The starting design is a 64-residue minibinder that lays its first and third helices against a helical face of its target, a DUF5082 domain-containing protein from Bacillota.

Target: MESLHWINGQITRTQNSLYMLHLQLDEKRRDLERLVLAQANLQENQEKLKQYKTQCTKPDLTENTWAGHLADQYEQWKELTLFRSYIDLYDYQLTQTLEQLNDKIKETKQSIIDIRMDLSTQSHILDDLYGKQRRELLN

Starting design: MNKLNEQYLIALKELVEKLGKRAGVSEETVEKYKQDLIEASDNLLEMFEITVEFIKLAKEKAKQ

Co-folded model of the target and the binder:
Amino acid sequence: MESLHWINGQITRTQNSLYMLHLQLDEKRRDLERLVLAQANLQENQEKLKQYKTQCTKPDLTENTWAGHLADQYEQWKELTLFRSYIDLYDYQLTQTLEQLNDKIKETKQSIIDIRMDLSTQSHILDDLYGKQRRELLN
Amino acid sequence: MNKLNEQYLIALKELVEKLGKRAGVSEETVEKYKQDLIEASDNLLEMFEITVEFIKLAKEKAKQ
């Protein structure tokens, strides 16, 4: 009676731990999904910036809109160069954010691994407890 | 609006103004693009897209 009561108490405690670990696992998997989507969105933004930079590269030498006015050509070149510099600055900021995001993805993947190991340990303990319970009930 | 987006907005509005005057873009069109930048100021990528479209317009205007 007291041995079976203690075994049943341990079973309940272990079942509760498994339930909580499954909730934690589900939350971490959701976190990972959100981080991967954010990474994909930022990478797409970075590709769009590269396209914008290409569309606004130096004036084509075949375009005569700048010829004949050297001061105007120089001032327009300065404005386009500044615009490219703004794109480069934002691209650098996105790269830094992507590095931080990649680090968080790695941390989240490690947390998932750790939770799965804990689930395996607790599942093994529960199986052993069920074995003890069956033996007590047969005797 | 955060301070970083505000700094980009100021810089891009100035670029639109200066480039527009040099290319002969009408004051009405320059002010329209500056207003578009203001409305997009929470999204830096959108501000860059608006500016790219203005640069294309200015290049076409300068050919005339």

On helix 3, binder Phe48 sits among the target's Leu49, Tyr52, Phe83, Tyr86, Ile87 and Tyr90. Helix 1 runs alongside, from target Leu89 to a polar patch around Glu75, Gln76 and Glu79. The structures are predictions, and every effect comes from comparing computed interfaces, with nothing measured. Each mutant is built on the running best, initially the starting design.

With L45D and V52L in place, predicted binding falls. Binder Leu45 originally lies against target Asn45, Lys48, Leu49 and Tyr52, while binder Val52 reaches target Phe83. The mutant cannot be placed reliably. Burying an aspartate is a plausible cause, but the larger leucine could also contribute.

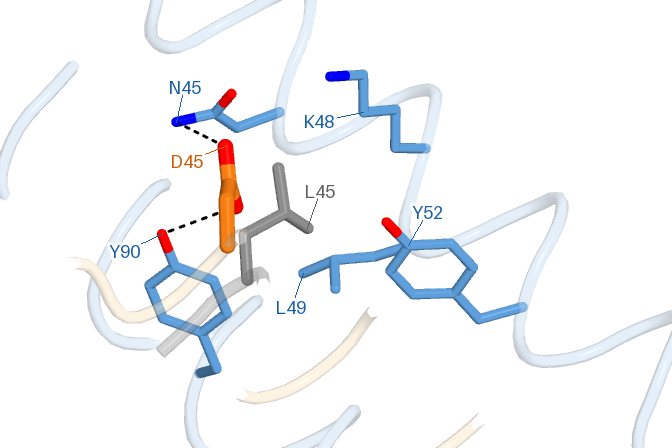
L45D is shown near target Asn45, Lys48, Leu49 and Tyr52, with the old side chain gray, the new one orange and target residues blue. In every panel, a dashed line is a polar contact in that particular model; the discussion ignores those that don't recur across predictions.

Carrying K3E, Y8F, L12G and L45D, the binder forms a far weaker predicted interaction than the running best. Again its placement is uncertain. Besides the aspartate, glycine removes the leucine side chain that covers target Phe83 and Tyr86 and may loosen helix 1, though the mutations' effects cannot be separated.

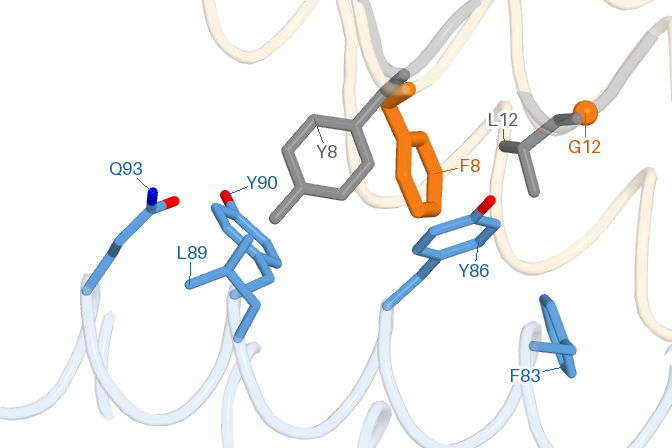
Y8F and L12G are laid onto the earlier pose beside target Phe83, Tyr86 and Leu89.

Taken alone, the F48M mutant is expected to bind about as tightly as the running best. Methionine keeps the ring's contacts with target Leu49, Tyr52, Phe83 and Tyr86 but gives up Ile87 and Tyr90. A flexible hydrophobic chain apparently fills enough of the site. Phenylalanine stays.

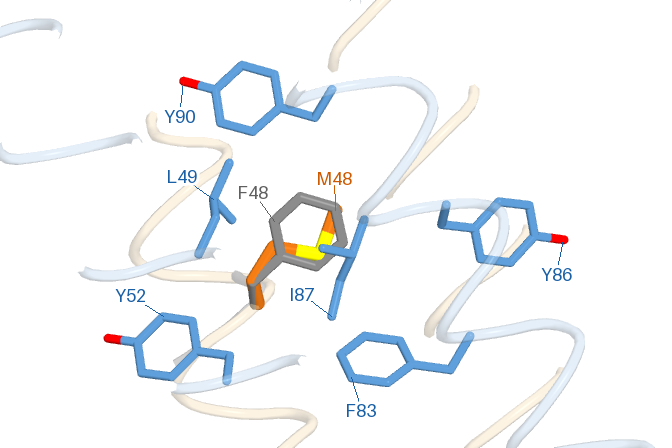
F48M is shown among target Leu49, Tyr52, Phe83, Tyr86, Ile87 and Tyr90.

The L4Q and A23L mutant is set against the running best, and its computed binding is superior. Binder Leu4 only grazes target Gln93, whereas glutamine hydrogen-bonds to it. Binder Leu23 rests against target Gln76, which alanine scarcely reaches. Either the polar match or the extra reach could explain the gain, and both are carried forward.

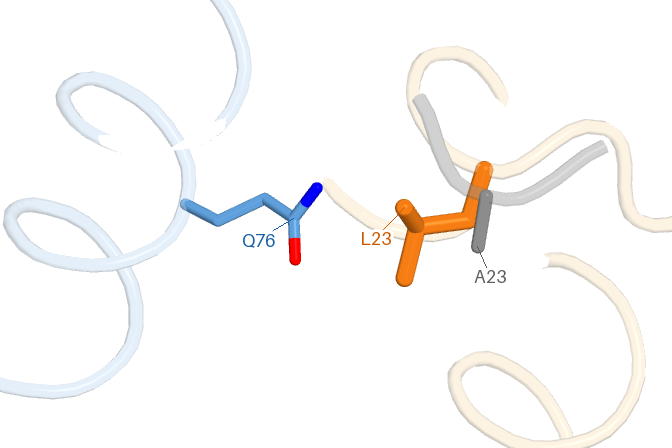
A23L is shown beside target Gln76.

What is modeled here is Q4L, Y8F, R22D and L23I, and the combination appears to impair binding severely. The pose shifts, and binder positions 4, 22 and 23 all disengage, though Phe8 still meets target Tyr86. The hydrogen bond to target Gln93 goes, as does the salt bridge from binder Arg22 to target Glu79. Aspartate may be repelled by that acidic patch, but its effect is not isolated.

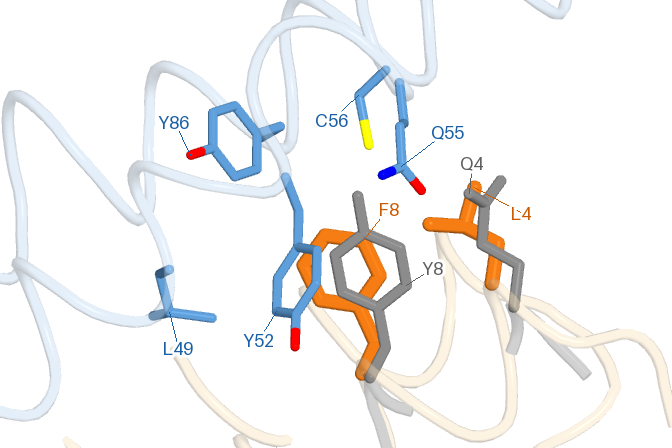
Y8F and Q4L are shown with target Tyr52, Gln55 and Tyr86, the old binder laid onto the new pose.

With L45M in place, predicted binding rises. Methionine retains leucine's contacts with target Asn45, Lys48 and Leu49, and trades Tyr52 for Tyr90. Its longer, unbranched chain probably fits this edge of the hydrophobic patch better. This mutant becomes the running best.

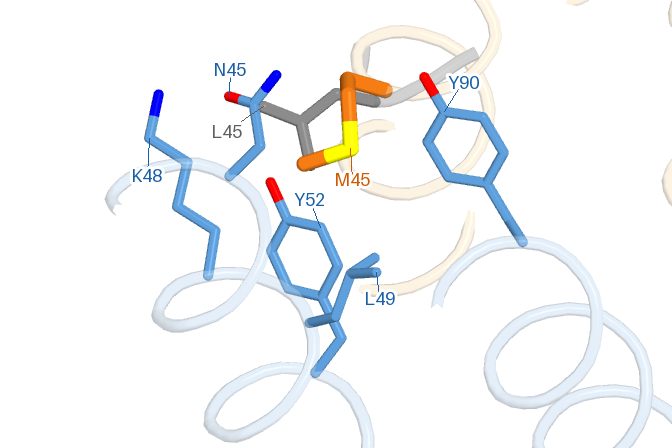
L45M is shown with target Asn45, Lys48, Leu49, Tyr52 and Tyr90.

Carrying Q7K, the binder has a modeled interaction that roughly matches that of the running best. Neither side chain makes a consistent target contact, so the added charge seems to have no partner. Glutamine stays.

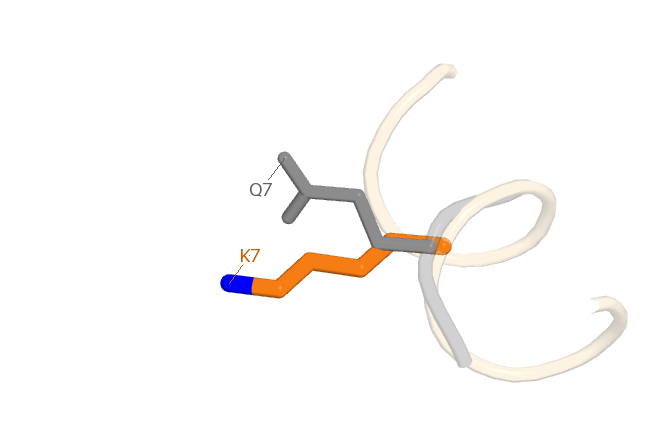
Q7K is shown with no target residue near enough to draw.

On its own, L19M is predicted to leave binding about as tight as before. Binder residue 19 moves from target Gln76 to Glu79, and binder Arg22 gains a hydrogen bond to the backbone of target Asp72. Binder Lys18 and Leu23 meanwhile lose their respective contacts with target Glu79 and Gln76. The changes may cancel, and the mutation is set aside.

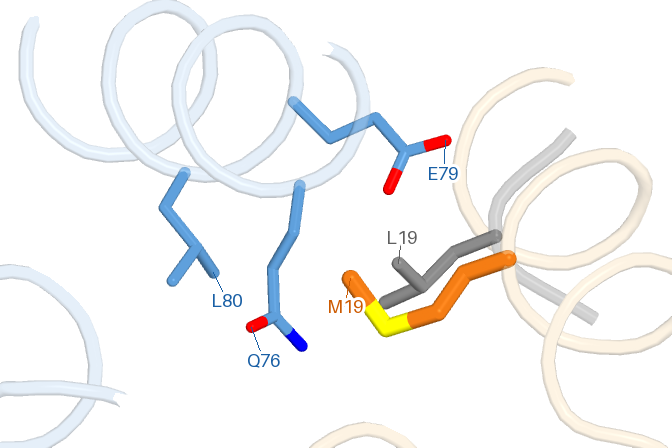
L19M is shown near target Gln76, Glu79 and Leu80.

When the I55Y mutant is set against the running best, its computed binding is essentially indistinguishable. Isoleucine touches target Leu80 and Phe83. Tyrosine keeps Leu80, exchanges Phe83 for target Gln55 and Cys56, and hydrogen-bonds to target Gln76 and the Lys58 backbone. Losses elsewhere, including binder Lys59's hydrogen bond to the target Gln55 backbone, may offset these additions. Isoleucine stays.

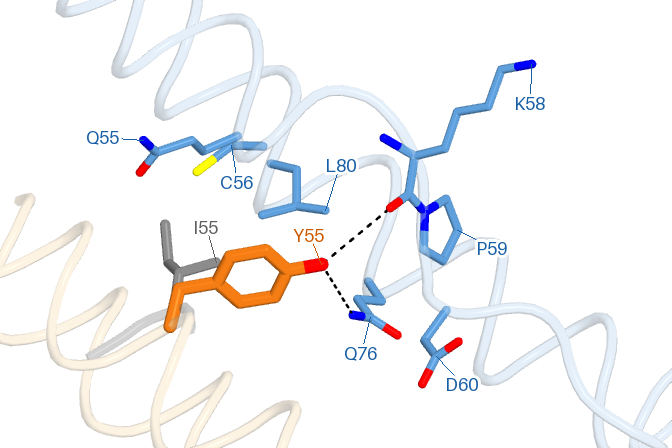
I55Y is shown with target Gln55, Cys56, Lys58, Gln76 and Leu80.

Modeled together, Y8A, L12M, L19M and L44M appear to enhance binding. Binder Ala8 still touches target Tyr86, Met12 keeps target Phe83 but leaves Tyr86, Met19 adds target Leu80, and Met44 stays on target Tyr90. Binder Gln7 now lies against target Tyr86 and hydrogen-bonds to it through its own backbone. Binder Ala11 gains target Leu82, while binder Leu23 loses target Gln76. Removing the bulky tyrosine may let helix 1 settle closer, but no single mutation can take the credit. All four are carried forward.

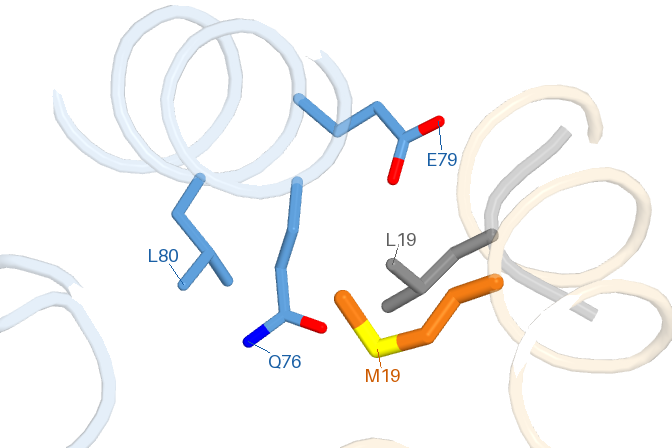
L19M is shown beside target Gln76, Glu79 and Leu80.

With K56S in place, predicted binding stays about level. Lysine lies along target Gln55, which serine only brushes, and binder Arg22 loses target Glu75. These peripheral contacts seem to contribute little. The running best is unchanged.

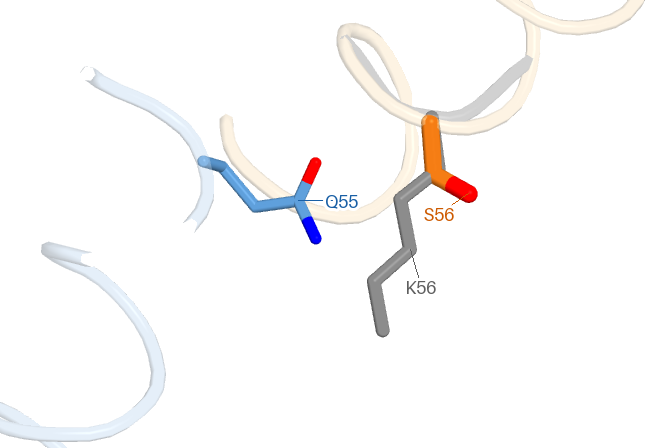
K56S is shown next to target Gln55.

Carrying Q7K and K18R, the binder is predicted to interact about as strongly as the running best. Binder residue 7 still touches target Tyr86 but loses its backbone hydrogen bond, while residue 18 exchanges contact with target Glu79 for a salt bridge to Glu75. An exposed salt bridge often gains little over hydration, which may apply here. Neither mutation is kept.

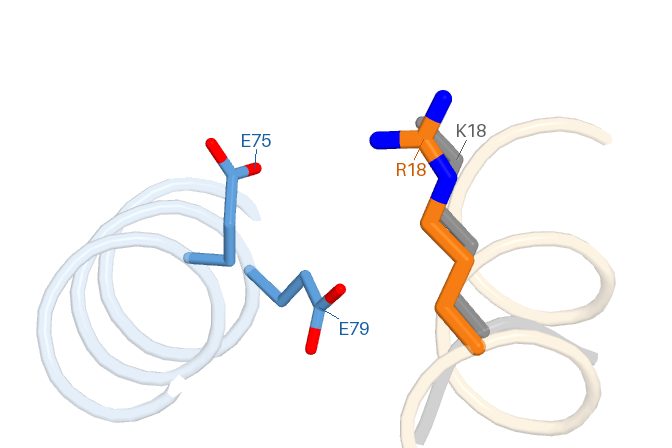
K18R is shown with target Glu75 and Glu79.

Taken alone, the E49L mutant may well bind as tightly as the running best, by prediction. Leucine leans on target Tyr52 just as glutamate does. Binder Lys56 gains a hydrogen bond to target Gln55, while helix 1 sheds contacts with target Gln76, Leu82 and Tyr86. Added hydrophobicity brings no evident benefit, and glutamate stays.

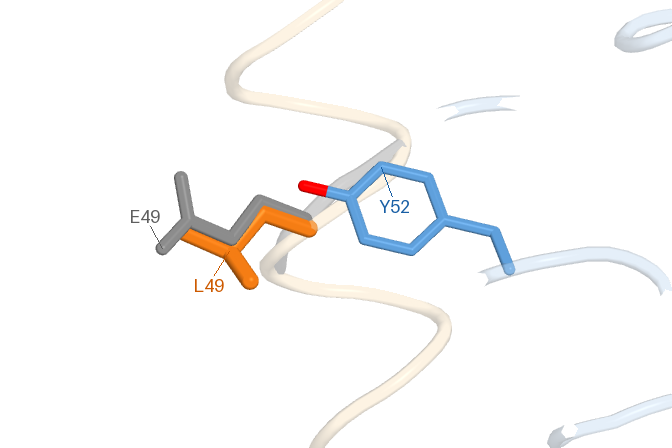
E49L is shown against target Tyr52.

The mutant combining M19L, M44L, T51M and V52A is compared with the running best, and its computed binding is inferior. Binder Leu19 only skims target Gln76 and Leu80, and binder Ala52 keeps target Tyr52 but loses Gln55 and Phe83. Binder residues 44 and 51 retain their partners. Thinner packing at several sites may add up, but the cause is unresolved, particularly as leucine and methionine at 19 fare alike in the earlier single mutant.

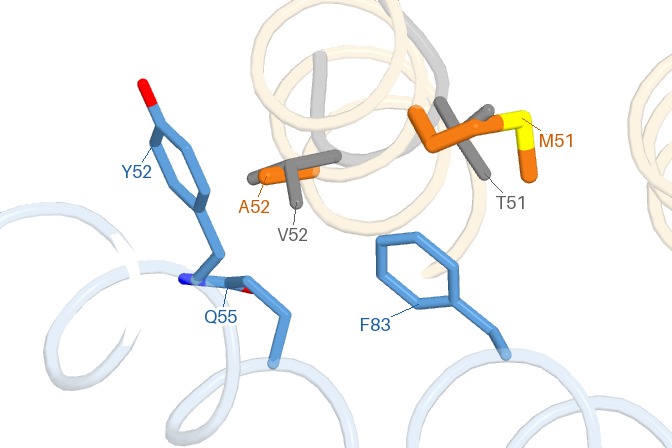
V52A and T51M are shown with target Tyr52, Gln55 and Phe83.

What is modeled in this case is A8L, and it appears to leave binding largely unaffected. Leucine still meets target Tyr86, but binder Gln7 loses its hold on that ring and binder Ala11 leaves target Leu82, while binder Met19 gains target Glu79. This fits the idea that a small residue 8 lets its neighbors approach, yet suggests that those contacts are dispensable. Alanine stays.

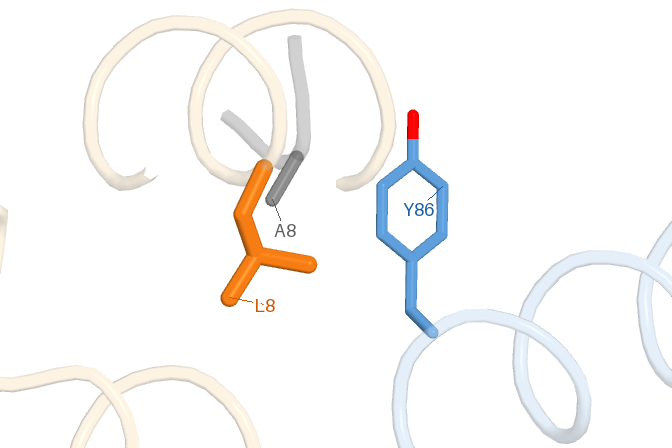
A8L is shown beside target Tyr86.

With V52S in place, predicted binding holds roughly steady. Serine keeps target Tyr52 but loses valine's contacts with Gln55 and Phe83, and binder Ile55 picks up target Gln55, perhaps compensating. A small side chain is therefore tolerated here, which cautions against blaming V52A alone for the earlier drop. Valine stays.

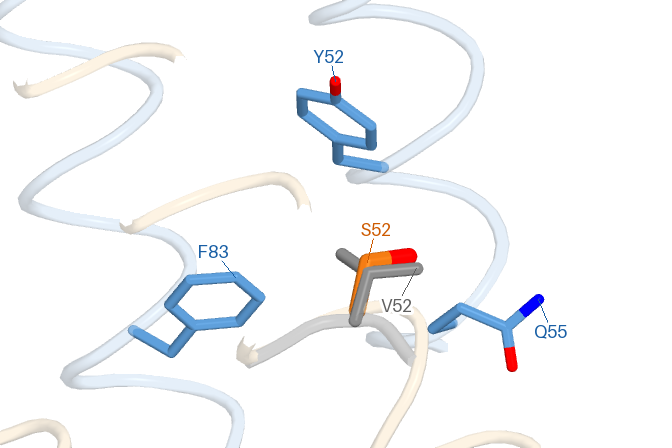
V52S is shown near target Tyr52, Gln55 and Phe83.

The best design overall carries L4Q, Y8A, L12M, L19M, A23L, L44M and L45M. Its interface is modeled with confidence, and its predicted binding is far better than that of the starting design.

Final design: MNKQNEQALIAMKELVEKMGKRLGVSEETVEKYKQDLIEASDNMMEMFEITVEFIKLAKEKAKQ

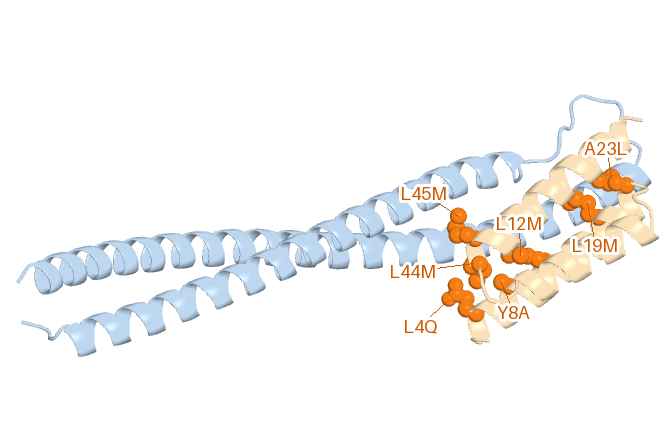
The whole final complex is shown with the target pale blue, the binder pale orange and side chains that differ from the start as orange spheres.

The predictions favor hydrophobic cover over the target's Tyr52, Phe83, Tyr86 and Tyr90. Binder position 48 is central and takes phenylalanine or methionine, with binder Met12, Leu15, Thr51, Val52 and Ile55 gathered around target Phe83. Methionine at binder 45 is the one gain traced to a single mutation. Methionines at 12, 19 and 44 with alanine at 8 are favored only as a group, as are glutamine at 4 and leucine at 23.

Toward the ends of the site, the favored designs offer polar partners: binder Gln4 for target Gln93, and binder Arg22 for the acidic patch around target Glu79. Binder positions 7, 18, 49, 52, 55 and 56 each accept a substitution without predicted gain, even when it adds hydrogen bonds or a salt bridge. The choices to avoid, although each appears only alongside other mutations, are aspartate at binder 45 beside the hydrophobic patch, glycine at 12 within the helix, and aspartate at 22 facing the target's acidic residues.